Design review of an antibody Fv against a Paenibacillus CDI immunity protein

The starting design was an antibody Fv that sat, mainly through VH, on an acidic and aromatic face of a CDI immunity protein domain-containing protein from Paenibacillus. All structures here were predicted, and binding outcomes were computed from them rather than measured.

Target: MDYDNEKNRKMVLSYYKVLGDDRFLTILDSYSKAEGYGVEAVWCVFAHEFKSWEEDYFGDTGVIYFFDYPIVPEEESVILDNEVFIKYLKEASAEYLTRHPDQLATVEDYIIRIEKEFVSN

Starting design: VH: QVQLVQSGAEVKKPGASVKVSCKASGYYFRFYHAHWVRQAPGQGLEWMGRISGLLGKLKYAPRLQDRVTMTRDTSTSTVYMELSSLRSEDTAVYYCARSPVREPPGEYWGQGTTVTVSS VL: DVVMTQSPLSLPVTLGQPASISCKSSQSVLNDEGDNGLNWFQQRPGQSPRRLIYEASNRDSGVPDRFSGSGSGTDFTLKISRVEAEDVGVYYCMQHKYDPTTFGQGTRLEIK

Here is the predicted structure of the unmutated complex.
Amino acid sequence: MDYDNEKNRKMVLSYYKVLGDDRFLTILDSYSKAEGYGVEAVWCVFAHEFKSWEEDYFGDTGVIYFFDYPIVPEEESVILDNEVFIKYLKEASAEYLTRHPDQLATVEDYIIRIEKEFVSN
Amino acid sequence: QVQLVQSGAEVKKPGASVKVSCKASGYYFRFYHAHWVRQAPGQGLEWMGRISGLLGKLKYAPRLQDRVTMTRDTSTSTVYMELSSLRSEDTAVYYCARSPVREPPGEYWGQGTTVTVSS
Amino acid sequence: DVVMTQSPLSLPVTLGQPASISCKSSQSVLNDEGDNGLNWFQQRPGQSPRRLIYEASNRDSGVPDRFSGSGSGTDFTLKISRVEAEDVGVYYCMQHKYDPTTFGQGTRLEIK
């Protein structure tokens, strides 16, 4: 499965846009603790939060982003592996930093911690 | 406040189908499994199936799997159960129920929908 | 399918006296994490079922402490320490370790 494609990229970047800049550092903080984040109809959940016998298990690694009405007309979800997750997170972070350049050190520190959390040695 | 409100009573002839709805409110719909359970008059509870909260995965009771279809519409927070090729023994009260993902079923129940199948 | 067998099926009880309901499963419902996939439900006359006990021994929120559950593996018990008039109804055990989820036949509790 090729997780890196324009449809997935647009959907994942829209997660960060919908939640907004005032939540962006909170999202990074949650990810640094290996925890997902969401509000109402927009969520991010990590695969390690499910055991293999649970009904909603979707793999040992990776992430699901999901969107419901009214954010999208019909429920949608996107599953990514950890590599593509980090790639799109870095893209969203770069966009955030164009608007908040004073947060560069903070965001870079989070990205390093998040990479350590989700990329195996 | 959590509520599960089901559609109204139905009277059907043998061989017909019925579709019962269950509208959820007071919680984020995707974090809870939805179950259907029925109870024939004077009888016990029979589990019919579930639809998982996050991924929408379906599991049906093997006894009913050829005749039952469960669907959901997250835009209206509504789950549906359709039972086809109705028989008189399908006369029952049909309940929806929810459970949190990773928790046992039956935390909250709908009010029940009476379906009567008679010739 | 896992068969859940309740006894007794009919349980007349004097107000204020204890009541005990047995549930036996045809297979162990104990999972690898040490939790029993066994729940107890109460259905009062004319009402939807209500969960009383989950995972064999945990009372749901708002359930009076006169209700308690015990047991593990295949043998389970629901106890009511002092039966009150509001306890009239049918009690069901239910296992959720195996698909399909299955219920016991029910135990009808009545006041003598």

Numbering runs sequentially along each chain, with binder residues marked VH or VL. In CDR-H1, VH Tyr28 and Phe31 lay against target Trp43 and Phe66, while VH Arg30 paired with target Asp68. CDR-H2 gathered around target Glu55 and Asp56, CDR-H3 reached target Glu49, Phe50 and Glu54, and CDR-L1 met target Lys51. This design was the initial baseline, the running best on which each mutant was built.

The first mutant combined VH F31L and K57Y. The phenylalanine had rested on target Trp43 and Phe66, and the lysine had hydrogen-bonded to the backbone of target Glu55 and Tyr57. Given these swaps, the Fv was expected to bind far worse. It had no reliable placement, so a smaller hydrophobic surface and a lost positive charge were only possible explanations.

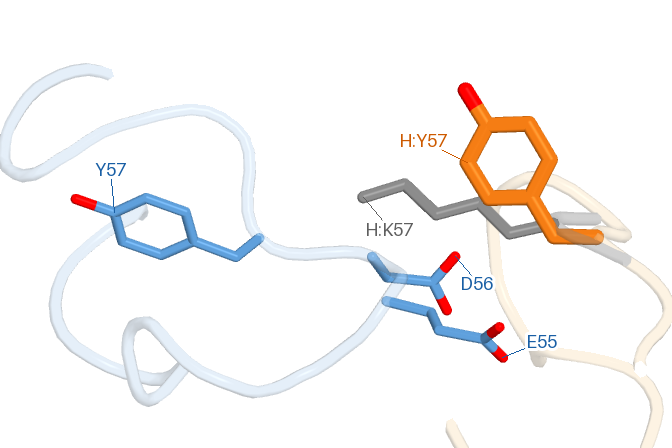
VH K57Y is shown with target Glu55, Asp56 and Tyr57, the old side chain gray, the new one orange and the target blue. In every panel, a dashed line is a polar contact in that particular model; some don't hold up in repeat predictions, and the text doesn't count them.

VH R30Y and L55Q replaced the arginine salt-bridged to target Asp68 and a leucine lying against target Asp56. Introducing them lowered predicted affinity sharply. The pose was uncertain, but either removing the charge pair or making the leucine site polar could have contributed.

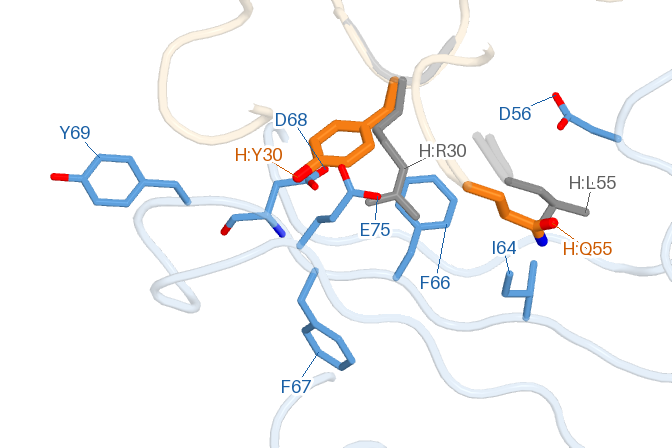
VH R30Y and L55Q are overlaid on the baseline pose near target Asp56, Phe66 and Asp68.

VH R102H and VL E33Q changed the salt-bridge partners of target Glu54 and Lys51, respectively. Together they helped modelled binding and entered the baseline. VH His102 still lay against target Glu49 and Phe50 and hydrogen-bonded to Glu54, while VL Gln33 touched target Lys51 and Trp53. A compact polar ring may have suited this loop, though neither swap was tested alone.

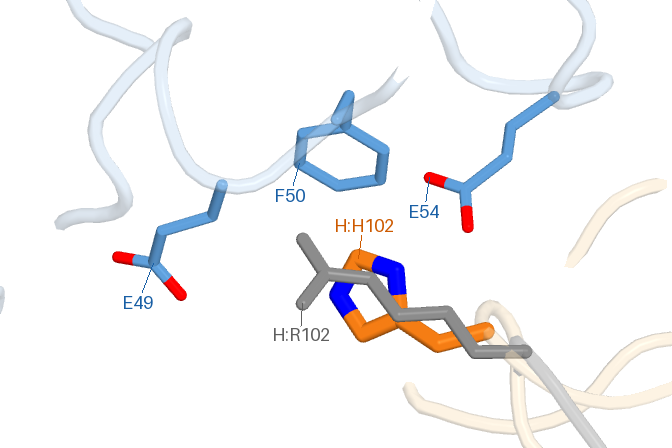
VH R102H is shown with target Glu49, Phe50 and Glu54.

Next came VH S52T and L54I. The serine had hydrogen-bonded to target Asp56, and the leucine had contacted target Phe50, Asp56 and Phe66. The pair was predicted to strengthen binding and was carried forward. VH Thr52 kept the hydrogen bond, VH Ile54 additionally reached target Ile64, and VH His33 shifted from target Glu55 to Asp56. The two beta-branched side chains may have steadied the loop and improved its hydrophobic fit.

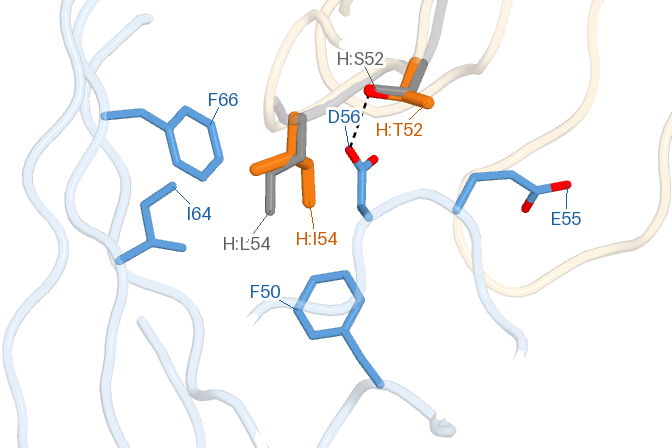
VH S52T and L54I appear with target Phe50, Glu55, Asp56, Ile64 and Phe66.

VH H33S and H102R replaced two histidines, the former against target Asp56 and the latter against target Glu49, Phe50 and Glu54. The prediction: a far worse binder. VH Ser33 hydrogen-bonded to target Glu55, but VH Arg102 held only target Glu49, and VH Ile54 lost target Ile64. Since arginine had reached further across this loop in the starting design, removing VH His33 may have altered how the Fv sat.

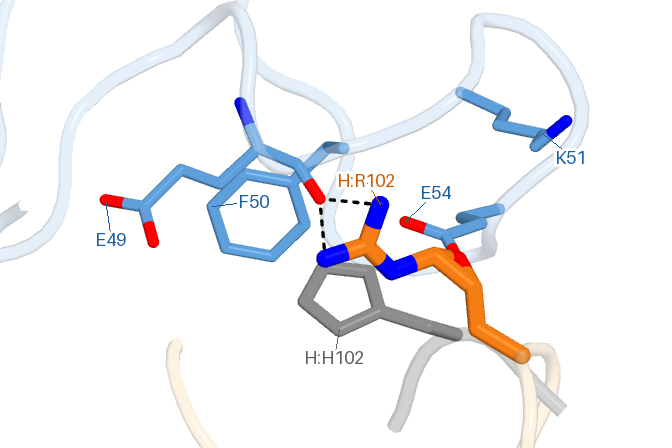
VH H102R is shown with target Glu49, Phe50, Lys51 and Glu54.

VH Y28M and L55V changed a tyrosine that touched target Ala41, Trp43 and Phe66 and hydrogen-bonded to Asp68, along with the leucine beside target Asp56. With these swaps, much poorer binding was expected. No dependable pose emerged. Methionine lacks tyrosine's ring and hydroxyl, and valine is shorter than leucine, so either could have loosened the fit.

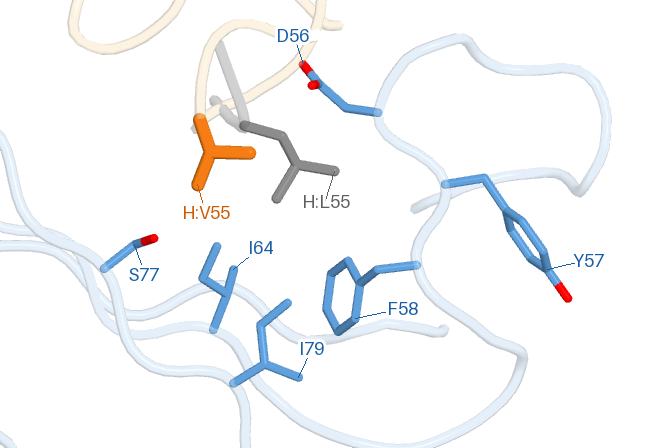
VH L55V is overlaid on the baseline pose near target Asp56, Phe58 and Ile64.

VH G56A and V101G altered marginal contacts: the glycine had grazed target Asp56, and the valine target Glu54 and Asp56. Introducing the pair greatly reduced computed affinity and left the placement unresolved. Such light contacts did not explain the loss, although removing or adding glycine can change a loop's shape and flexibility.

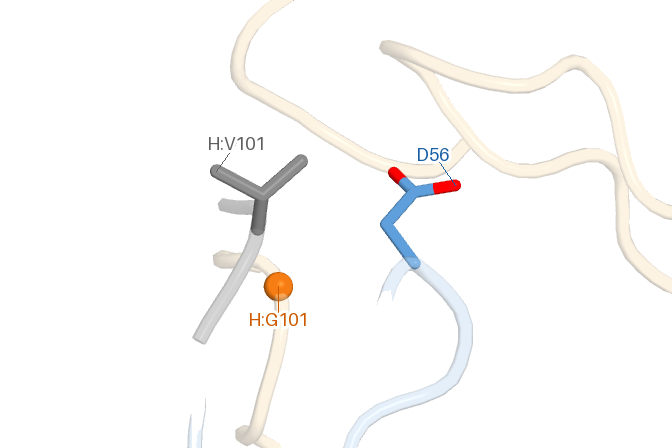
VH V101G is shown with target Asp56.

VH L55Q and K57E replaced the leucine against target Asp56 and the lysine bonded to the backbone of target Glu55. For this Fv, they severely hindered predicted binding. The model offered no trustworthy contacts, but a glutamate beside an acidic loop plausibly caused repulsion. VH L55Q had also appeared in an earlier unfavorable pair and could have shared the blame.

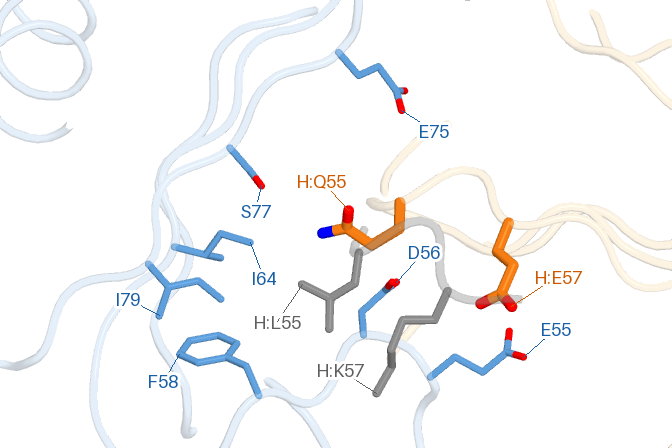
VH L55Q and K57E appear with target Glu55, Asp56, Phe58 and Ile64.

VH G53L and K57R changed a glycine whose backbone bonded to target Asp56, and again the lysine at target Glu55. The mutant was predicted to bind far more weakly and could not be placed with confidence. Arginine preserved the charge, which suggested either crowding by the new leucine or a specific need for lysine's shape.

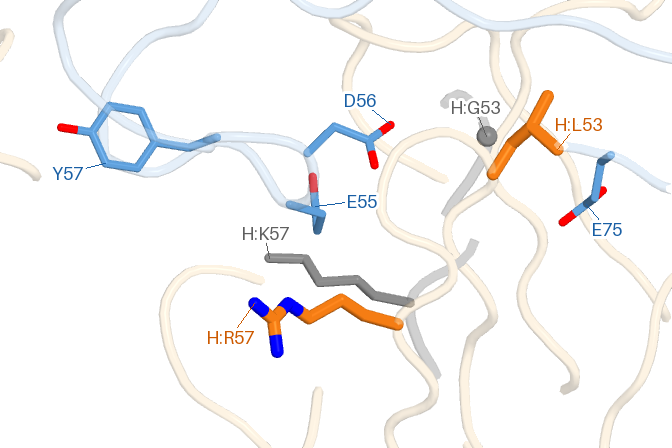
VH G53L and K57R are overlaid on the baseline pose near target Glu55, Asp56, Tyr57 and Glu75.

VH Y28W and T52H enlarged the tyrosine on target Trp43 and Phe66 and the threonine hydrogen-bonded to target Asp56. The computed result: a much worse binder. Its orientation remained uncertain. Histidine may have been too bulky where serine and threonine had fitted, or tryptophan may have failed to replace the tyrosine's bond to target Asp68.

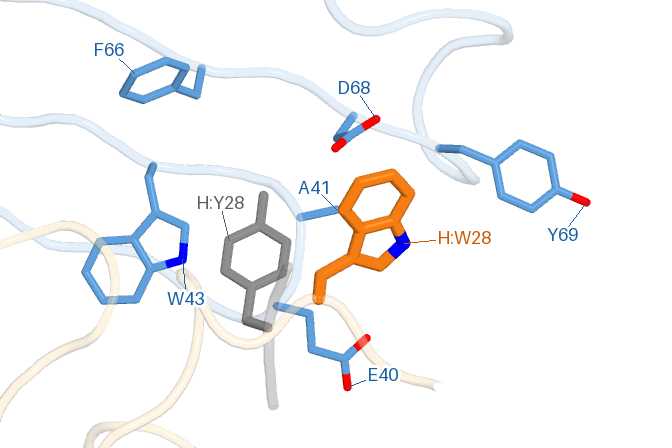
VH Y28W is shown with target Ala41, Trp43, Phe66 and Asp68.

VH I54E and VL N31D replaced the isoleucine among target Phe50, Asp56, Ile64 and Phe66 and an asparagine that brushed target Trp53. Given both, the Fv was expected to bind far worse. No convincing complex was obtained. Placing a carboxylate in a hydrophobic patch beside an aspartate seemed the likelier cost, though the VL swap could not be excluded.

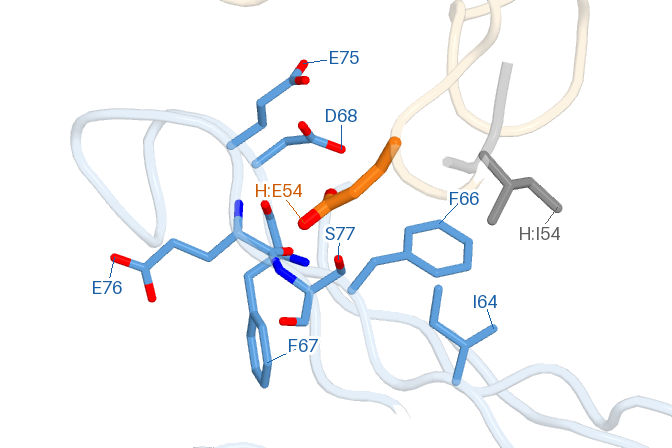
VH I54E is overlaid on the baseline pose near target Ile64, Phe66, Asp68 and Glu75.

VL Q33E and G37F changed the glutamine touching target Lys51 and a glycine with no consistent target contact. Introducing them raised predicted affinity, and both joined the baseline. VL Glu33 restored the starting salt bridge to target Lys51, and VL Phe37 lay against target Trp53. Charge pairing and aromatic packing may both have helped secure this edge.

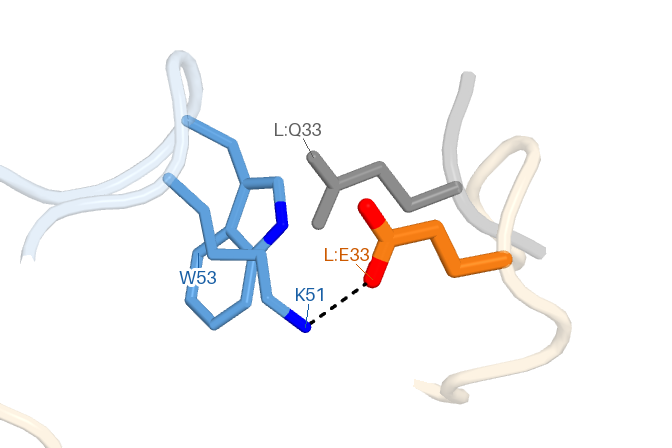
VL Q33E is shown with target Lys51 and Trp53.

VL E33R and F37L then replaced those same partners of target Lys51 and Trp53. They hindered modelled binding, and the baseline stood. VL Arg33 touched both target residues but brought a positive charge near the lysine, while VL Leu37 made no lasting contact. Repulsion and the missing ring probably outweighed a new salt bridge between VH Arg30 and target Glu75.

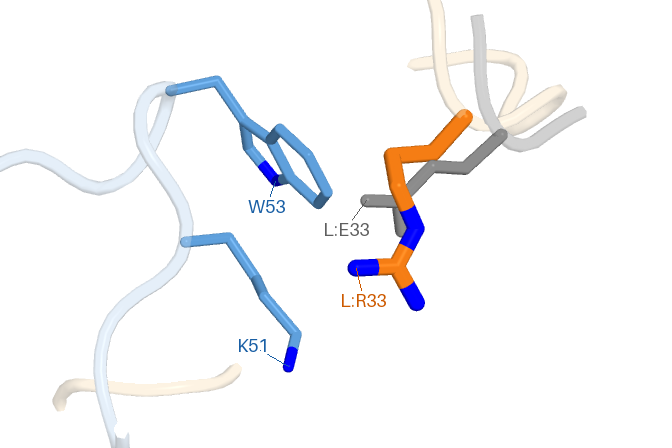
VL E33R is shown with target Lys51 and Trp53.

VH Y28E and F31L exchanged the two rings resting on target Trp43 and Phe66. They were predicted to weaken binding greatly. Both new side chains touched only target Trp43, and the tyrosine's hydrogen bond to target Asp68 was gone. VH His33 and Leu55 also lost their respective contacts with target Asp56 and Phe58, suggesting that the loosening spread beyond the aromatic patch.

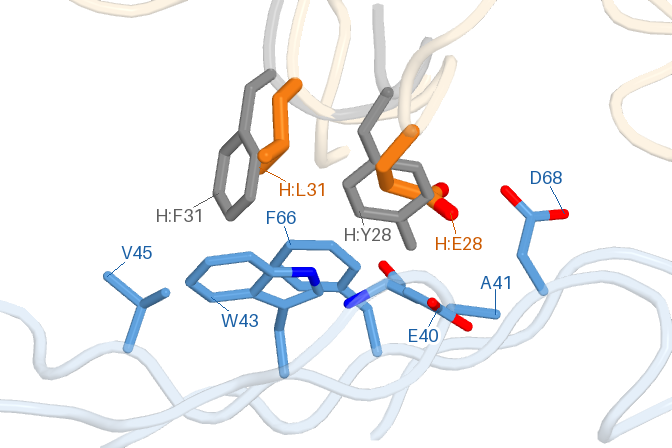
VH Y28E and F31L appear with target Ala41, Trp43, Phe66 and Asp68.

The best design overall carried VH S52T, L54I and R102H and VL G37F, with VL Glu33 as at the start. It had a confidently modelled interface and was predicted to bind far better than the starting design.

Final design: VH: QVQLVQSGAEVKKPGASVKVSCKASGYYFRFYHAHWVRQAPGQGLEWMGRITGILGKLKYAPRLQDRVTMTRDTSTSTVYMELSSLRSEDTAVYYCARSPVHEPPGEYWGQGTTVTVSS VL: DVVMTQSPLSLPVTLGQPASISCKSSQSVLNDEGDNFLNWFQQRPGQSPRRLIYEASNRDSGVPDRFSGSGSGTDFTLKISRVEAEDVGVYYCMQHKYDPTTFGQGTRLEIK

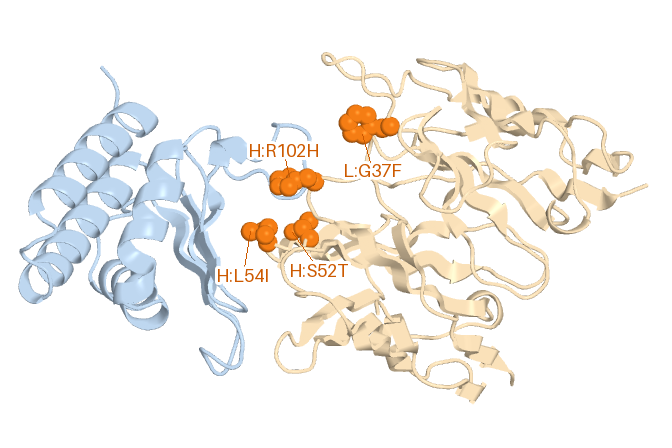
The whole final complex is shown with the target pale blue, the binder pale orange and side chains differing from the start as orange spheres.

Because swaps came in pairs, preferences at single positions remained inferences. The predictions favored VH Tyr28 and Phe31 over target Trp43 and Phe66, with the tyrosine and VH Arg30 engaging target Asp68. Around target Glu55 and Asp56, they favored VH His33 and a CDR-H2 with small, polar Thr52, glycines at 53 and 56, hydrophobic Ile54 and Leu55, and positive Lys57. The polar ring of VH His102 suited target Phe50 and Glu54, acidic VL Glu33 suited target Lys51, and aromatic VL Phe37 suited target Trp53. Framework VH Arg72, Thr74 and Ser75 also met the target but were never varied.

The predictions argued against removing the CDR-H1 rings, adding bulk at VH 52 or 53, placing acids at VH 28, 54 or 57, and facing target Lys51 with a positive charge. They also favored leaving VH Gly56 and Val101 alone, however lightly these touched the target.